# Shaping a minibinder for an Orientia transcription regulator

The target is an iron-sulfur cluster assembly transcription regulation factor from Orientia, or possibly one domain of it. The site spans its N-terminal segment and several neighbouring helices and loops.

Target sequence: MILTTKSKYAVMGVLDIASRESSKPAKLFEIAKRQNIALNYLEQLFNKLKNKGIVKSVKGPNGGYLLSCDIKKTTINDIIFAVEEKIQITRCNNSKGCLALNIRCTAHYLWEELEYKIKHYFSEISLDDIISGKVKSQALRARSLRLN

Starting minibinder, 73 residues: NNHHEDLLEMERLIADFLYKYQLMMREMEILGREGDGDGMMAVDDEIEREMERFKEAMDAVEERMEKKKKKNN

Structure prediction before any mutation:
């Protein structure tokens, strides 16, 4: 599956905040430690997430980040899009004058179909679906049982 | 026939990209544990460049296959 590293870490960072039982702002250095992400890398992702209205910053010594989105309407795909500067397929992407991308060969079709299915899947999963326990990773579930 | 060789080229392009992507993902994990944010950003840029190269190469094969179909018709 081809997801960018920006998308992976952005989703991990937002879910770290969303899964907290505290209403206090989350400090990025604590998220970075918990998720094994370099702090300045996570800061760049959160600037993009803030610009798209997914999180908001709180200034001061007790500051950090809070969710600022409607968790029932915000999907995993929205988080991915917020941190992905669009990687343009070159000559024919979004151009009406180029028809090459509209004619697909069989092998290229397979990988594009997979990418479409991944995007579709993430477009149907809200933050609320994850926070409420409707969607759980098998790896995270196994890890939780082992720790307890 | 030429269609078979184009499919083999596409399979090679896919395999090469996935191999490089897996290596870059492993590098990201190491850099994250080391706290090397500049390194993580550089790997992100490399992933984007490799993704663009892959898409361009696949599009080129598709254009050749389309031209062969039109020529045969």
């Amino acid at each position: 599956m081809i997801l960018t590293t920006k998308s992976k870490y952005a989703v991990m960072g937002v879910l770290d905040i969303a899964s907290r039982e505290s209403s206090k702002p989350a400090k990025l250095f604590e998220i970075a430690k918990r998720q094994n992400i370099a702090l300045n890398y996570l800061e760049q992702l959160f600037n993009k997430l803030k610009n798209k209205g997914i999180v908001k910053s709180v200034k001061g010594p007790n500051g950090g980040y809070l969710l600022s989105c409607d968790i029932k309407k915000t999907t995993i795909n929205d988080i991915i899009f917020a941190v992905e500067e669009k990687i343009q397929i070159t000559r024919c992407n979004n151009s009406k004058g180029c028809l090459a991308l509209n004619i697909r060969c069989t092998a290229h079709y397979l990988w594009e179909e997979l990418e479409y299915k991944i995007k579709h899947y993430f477009s149907e999963i809200s933050l609320d679906d994850i926070i409420s326990g409707k969607v759980k990773s098998q790896a995270l579930r196994a890890r939780s049982l082992r720790l307890n | 026939n030429n269609h078979h060789e184009d499919l083999l080229e596409m399979e090679r392009l896919i395999a090469d990209f996935l191999y490089k992507y897996q290596l870059m993902m492993r590098e990201m994990e190491i850099l994250g544990r080391e706290g090397d944010g500049d390194g993580m950003m550089a790997v992100d840029d490399e992933i984007e460049r490799e993704m663009e190269r892959f898409k361009e190469a696949m599009d080129a094969v598709e254009e050749r296959m389309e031209k062969k179909k039109k020529k045969n018709n």

All structures and binding effects here are computed estimates that only experiments could confirm. Each mutant is built from the running best and compared with it. Residues belong to the binder unless marked as the target's.

## 1. M28→Q/D36→L

Problem: In helix 1, M28 rests against target T5, Y9 and Y41, while loop residue D36 grazes target A38. What does M28→Q/D36→L do?

Solution: The modelled interface deteriorates, and the starting design stays. No reliable pose emerges, so the responsible replacement is unclear.

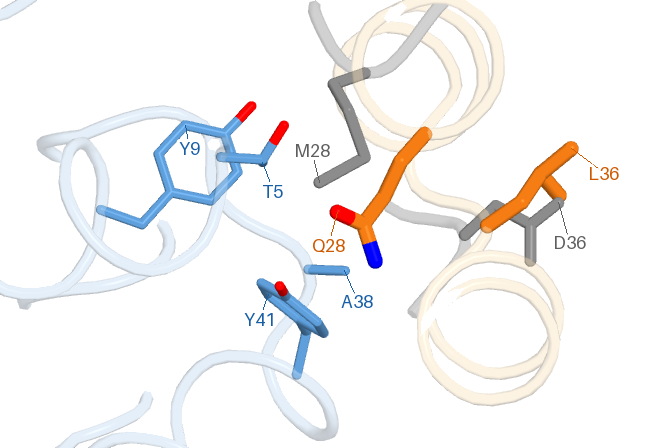
M28→Q/D36→L near target T5, Y9, A38 and Y41, with old side chains gray, new ones orange and target residues blue. The close-ups each come from a single predicted structure, whose polar contacts are dashed; the text follows the consensus of the predictions, so the two can differ.

## 2. G32→A

Problem: G32 in helix 1 lies at the edge of contact with target N36, I37 and A38. What follows when G32→A adds a methyl group?

Solution: The modelled interaction gets weaker, and alanine is dropped. The pose is uncertain, but a methyl may crowd this target loop without offering a hydrogen bond in return.

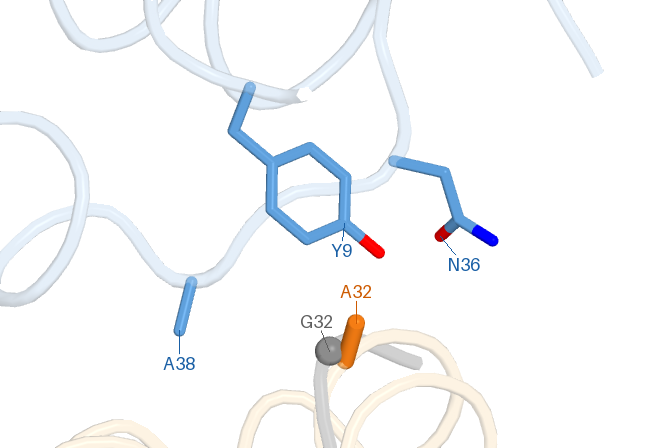
G32→A beside target Y9, N36 and A38.

## 3. M10→L/I14→L/D36→W

Problem: In helix 1, M10 brushes target A107 and I14 leans on target W111, while D36 grazes target A38. How does M10→L/I14→L/D36→W fare?

Solution: The modelled interface holds about level, and the mutant is not kept. The binder shifts, neither leucine keeps a lasting contact, and W36 only skims target A38. M51 now meets target M1, perhaps offsetting the lost packing.

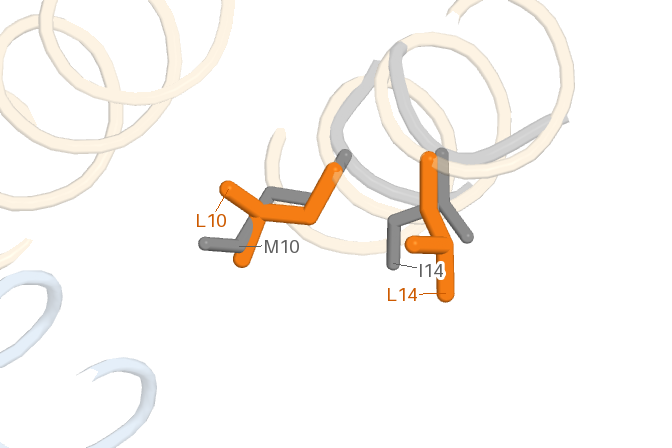
M10→L/I14→L with the old binder laid onto the new pose and no target residue close enough to draw.

## 4. M28→G/K55→R

Problem: M28 lies against target T5, Y9 and Y41, and K55 in helix 2 just reaches target I89. What comes of M28→G/K55→R?

Solution: The modelled interface improves, making this the running best. G28 only grazes target T5 and Y9, and R55 has no stable partner. However, the binder shifts: M25 and D44 meet target T4, and D44 hydrogen-bonds to the backbone of target T5. Removing bulk at position 28 may permit this seating, though neither replacement is tested alone.

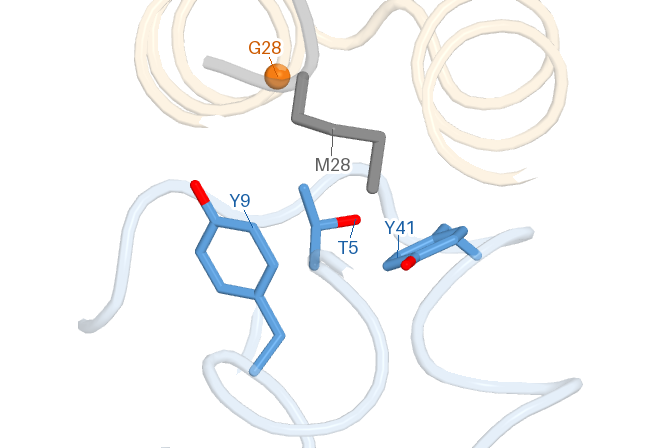
M28→G with target T5, Y9 and Y41.

## 5. G37→A/E48→H

Problem: In helix 2, G37 skims target A38, N40 and Y41, and E48 sits near the similarly charged target E84. Does G37→A/E48→H help or hurt?

Solution: The modelled interaction gets much weaker, so both are discarded. No dependable pose is available. Crowding at position 37 or a poor histidine fit could outweigh any relief of repulsion.

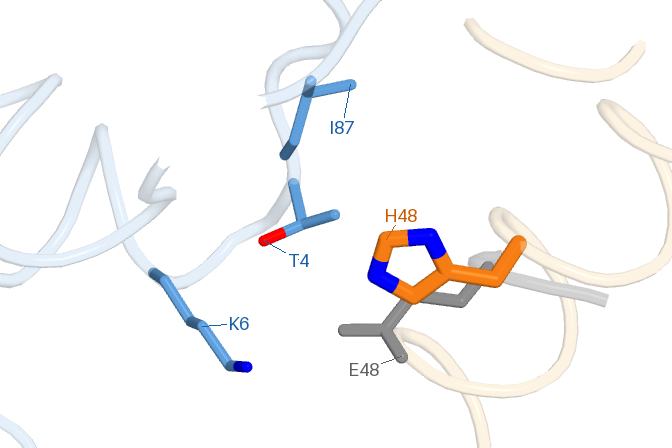
E48→H near target T4, K6 and I87.

## 6. L18→D/G35→Y

Problem: L18 in helix 1 now has no lasting target contact, and loop residue G35 brushes target A38. What should we expect from L18→D/G35→Y?

Solution: This mutant is set aside because the modelled interface deteriorates. Its placement is uncertain, but aspartate suits helices poorly, and the loop may need glycine's flexibility.

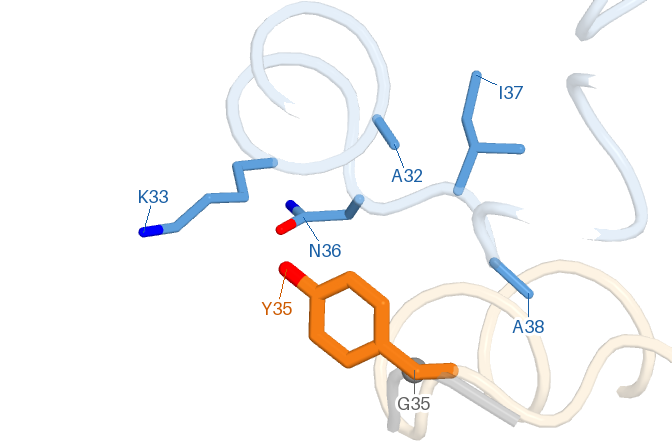
G35→Y beside target K33, N36, I37 and A38.

## 7. I14→M/D44→Q/M51→V

Problem: I14 contacts target W111. In helix 2, M51 contacts target I2, while D44 lies against target T4 and K6 and hydrogen-bonds to target T5 and Y41. Where does I14→M/D44→Q/M51→V lead?

Solution: The modelled interface deteriorates sharply, and nothing is kept. No trustworthy pose results. The longer, neutral glutamine may disrupt aspartate's hydrogen bonds, although the other replacements could contribute.

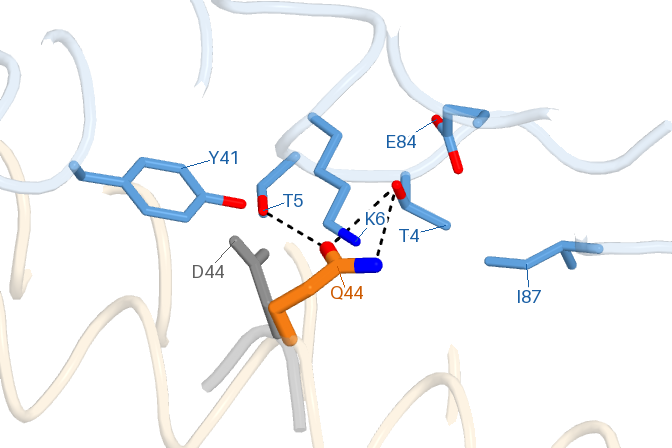
D44→Q among target T4, T5, K6 and Y41.

## 8. E29→D

Problem: E29 in helix 1 forms a salt bridge with target K8. What happens when E29→D shortens it?

Solution: The modelled interaction is essentially unchanged, so E29 stays. D29 preserves the bridge and hydrogen-bonds to target Y9, while D44 gains a hydrogen bond to target T4. Either acid seems adequate, and the added bonds bring no clear benefit.

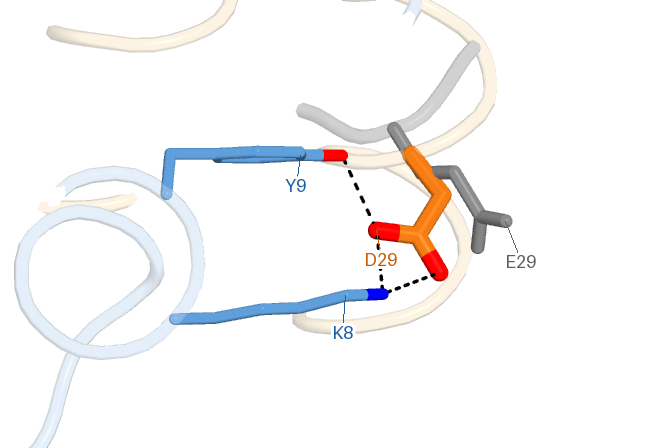
E29→D with target K8 and Y9.

## 9. M51→W

Problem: M51 rests on target I2. How does the larger side chain of M51→W fare?

Solution: The modelled interaction gets stronger, and W51 joins the running best. Its partner is still target I2. The broad ring plausibly covers this hydrophobic spot more fully.

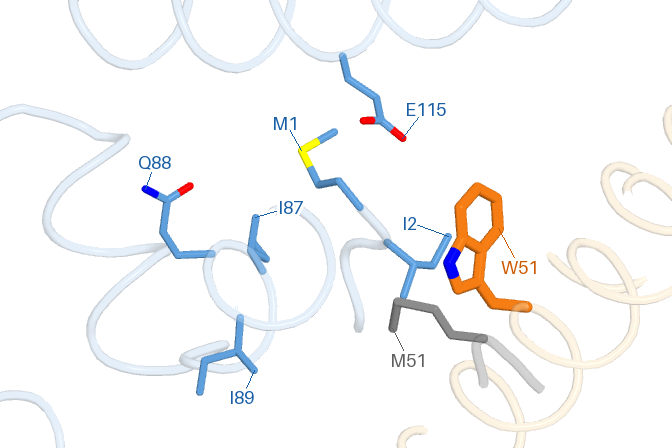
M51→W near target M1, I2, I87 and I89.

## 10. H3→F/D59→S

Problem: Neither H3, near the binder's N-terminus, nor D59, in helix 2, holds a consistent target contact. What does H3→F/D59→S do?

Solution: The modelled interface improves, and both carry forward. F3 remains unengaged, but S59 touches and hydrogen-bonds to target R91. D44 bonds to target T4 and W51 reaches target I89. These gains may outweigh the costs: F17 and Y21 leave target I2, D44 leaves target K6, and E48 nears the acidic target E85.

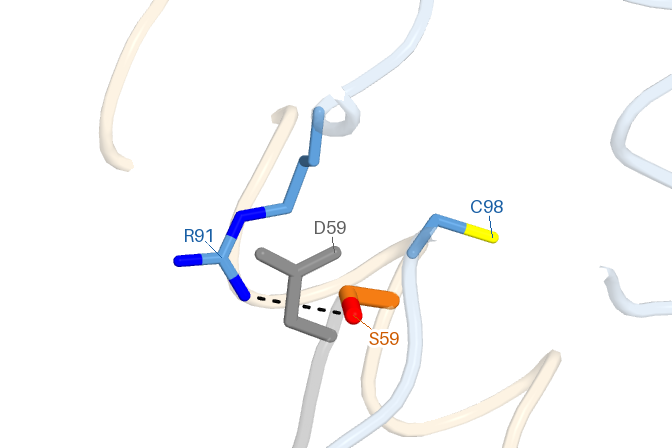
D59→S with target R91 and C98.

## 11. E29→Y/D44→N

Problem: E29 pairs with target K8, and D44 hydrogen-bonds to target T4, T5 and Y41. What follows from E29→Y/D44→N?

Solution: The modelled interaction gets far weaker, leaving the running best in place. The mutant cannot be placed reliably. Asparagine keeps aspartate's size but loses its charge and turns an acceptor into a donor, while tyrosine cannot form a salt bridge. Either could be costly.

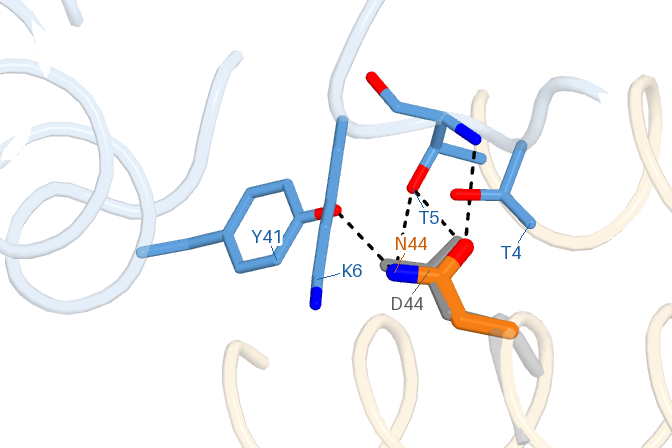
D44→N among target T4, T5, K6 and Y41.

## 12. E56→K

Problem: E56 in helix 2 lightly contacts target R91. What does the charge reversal E56→K bring?

Solution: The modelled interface deteriorates, so E56 stays. K56 finds no stable partner, R55 loses target R91, and W51 loses target I89, although F17 and Y21 regain target I2. Lysine may repel the target's arginine.

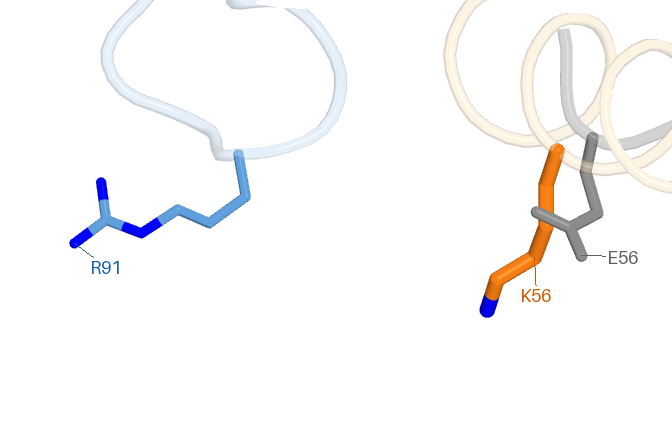
E56→K beside target R91.

## 13. E48→Y

Problem: E48 lies near target E85, another negative charge. How does E48→Y turn out?

Solution: With tyrosine the modelled interaction gets stronger, and Y48 is kept. It lies against target M1 and T4 and hydrogen-bonds to target E85. The likely benefit is that a ring and a hydroxyl turn repulsion into packing and bonding.

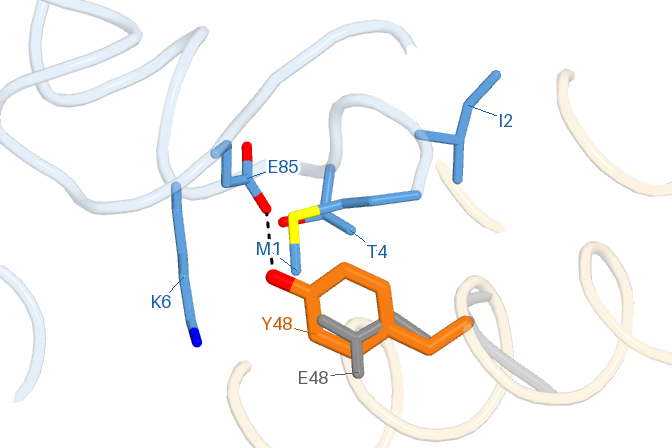
E48→Y with target M1, I2, T4, K6 and E85.

## 14. G32→S/E52→D/E62→I

Problem: G32 skims target N36, I37 and A38. In helix 2, E52 grazes target M1 and E62 hydrogen-bonds to target W111. What results from G32→S/E52→D/E62→I?

Solution: The modelled interface improves, and all three enter the running best. S32 meets target Y9 and hydrogen-bonds to the backbone of target N36 and A38, which alanine's side chain cannot do. I62 settles against target T106 and A107, while D52 is unengaged.

Elsewhere, F17, Y21 and I47 close on target I2, while M10, M25 and R33 lose target W111, K8 and N36, respectively. Serine's bonds and isoleucine's packing are both plausible contributors, but their effects cannot be separated.

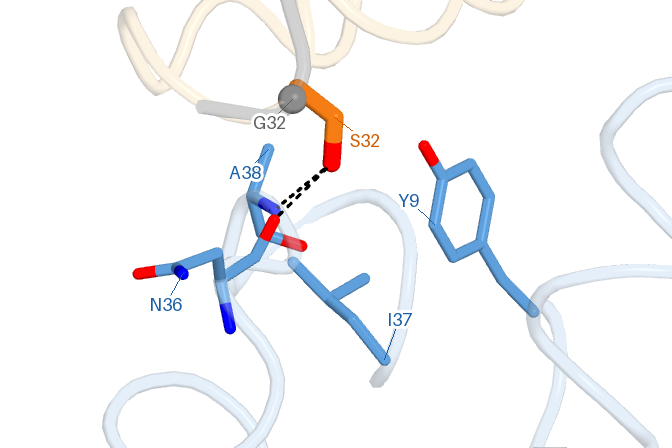
G32→S beside target Y9, N36, I37 and A38.

## 15. E66→Q

Problem: E66, late in helix 2, has no persistent target partner. What does neutralizing it with E66→Q do?

Solution: The modelled interaction stays about the same, and E66 remains. Q66 reaches target I103, but this peripheral contact apparently adds little.

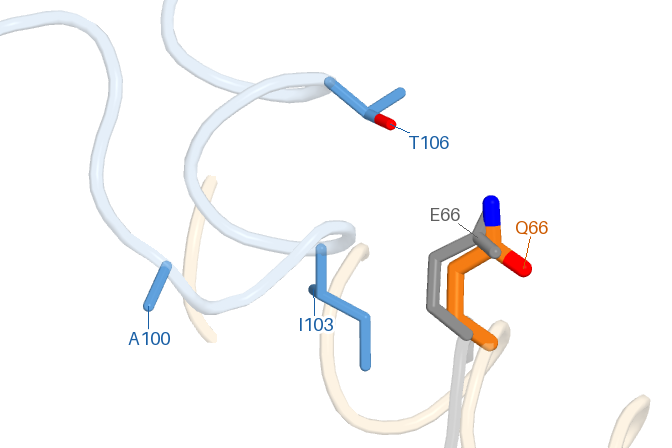
E66→Q near target A100, I103 and T106.

## 16. R26→A/D38→K/E66→R

Problem: R26 in helix 1 and E66 lack lasting target contacts, while D38 in helix 2 brushes target N40. How does R26→A/D38→K/E66→R compare?

Solution: Little changes in the modelled interface, and none is adopted. A26 stays unengaged, K38 and R66 merely graze target N40 and T106, respectively, and I62 loses target A107. These charges may be too peripheral to matter much.

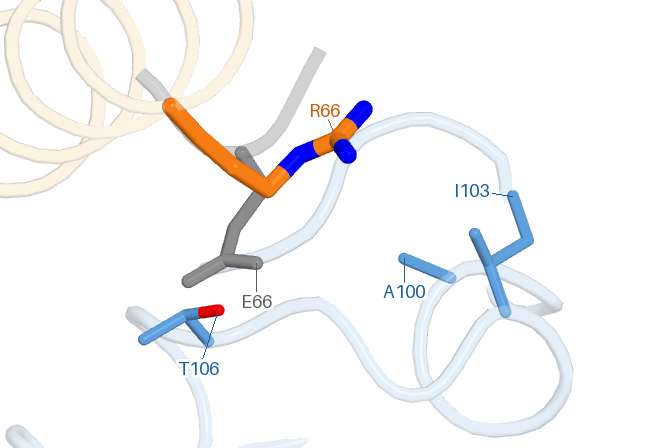
E66→R near target A100, I103 and T106.

## 17. E29→Y/D44→H/D52→M

Problem: E29 now only skims target K8 and Y9, and D52 has no regular partner. D44 hydrogen-bonds to target T4, T5 and Y41 and touches target K6. What comes of E29→Y/D44→H/D52→M?

Solution: The modelled interface deteriorates greatly, and the mutant is discarded. No reliable pose emerges. Histidine's ring may not fit aspartate's polar niche, though its effect is not isolated.

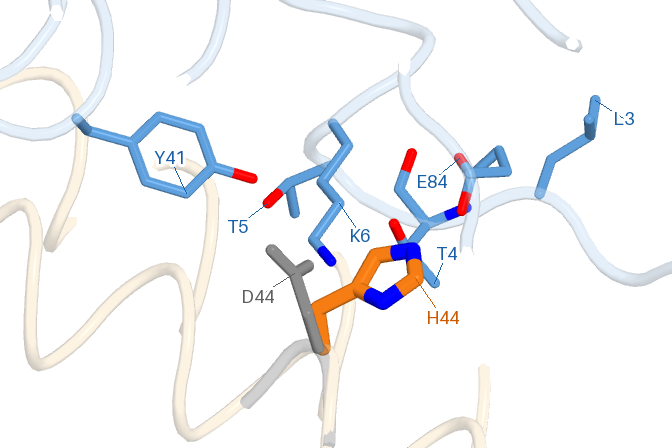
D44→H laid onto the earlier design's pose, with target T4, T5, K6 and Y41.

## The resulting design

The overall best is mutant 14, whose modelled interaction is far stronger than the starting design's. It carries H3→F/M28→G/G32→S/E48→Y/M51→W/E52→D/K55→R/D59→S/E62→I.

Final sequence: NNFHEDLLEMERLIADFLYKYQLMMREGEILSREGDGDGMMAVDDEIYREWDRFREAMSAVIERMEKKKKKNN

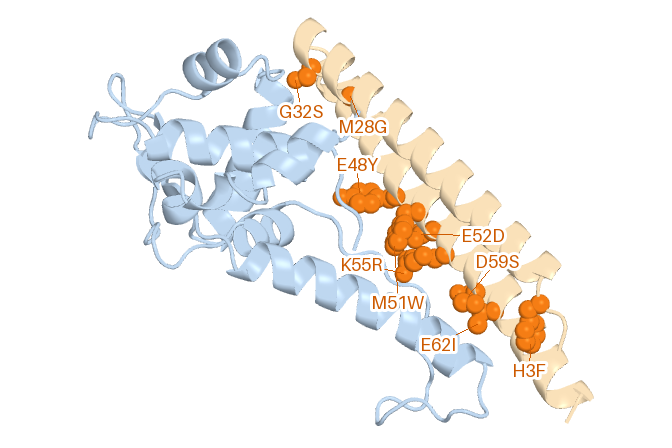
The final complex, with the target pale blue, the binder pale orange and side chains that differ from the start as orange spheres.

## What does this target want?

The predictions favor a hydrophobic, largely aromatic cluster around target I2, formed by F17, Y21, I47, Y48 and W51. Y48 and W51 have the clearest support, since each improves the modelled interface as a single replacement. In the confidently modelled final complex, Y48 also hydrogen-bonds to target E84 and the backbone of target E85.

They also favor aspartate at position 44, bonding to target T4, T5 and Y41, with M25, M40 and M41 packing nearby. Glycine at 28 and serine at 32 appear to suit the surface around target Y9, though both arrive alongside other replacements. Further along helix 2, W51, F54, R55 and M58 surround target W111, S59 now hydrogen-bonds to it, and nonpolar I62 covers target T106 and A107.

The predictions disfavor alanine at 32 and lysine at 56. They also caution against replacing D44: every mutant that does so has a much weaker modelled interaction, although each carries other replacements too.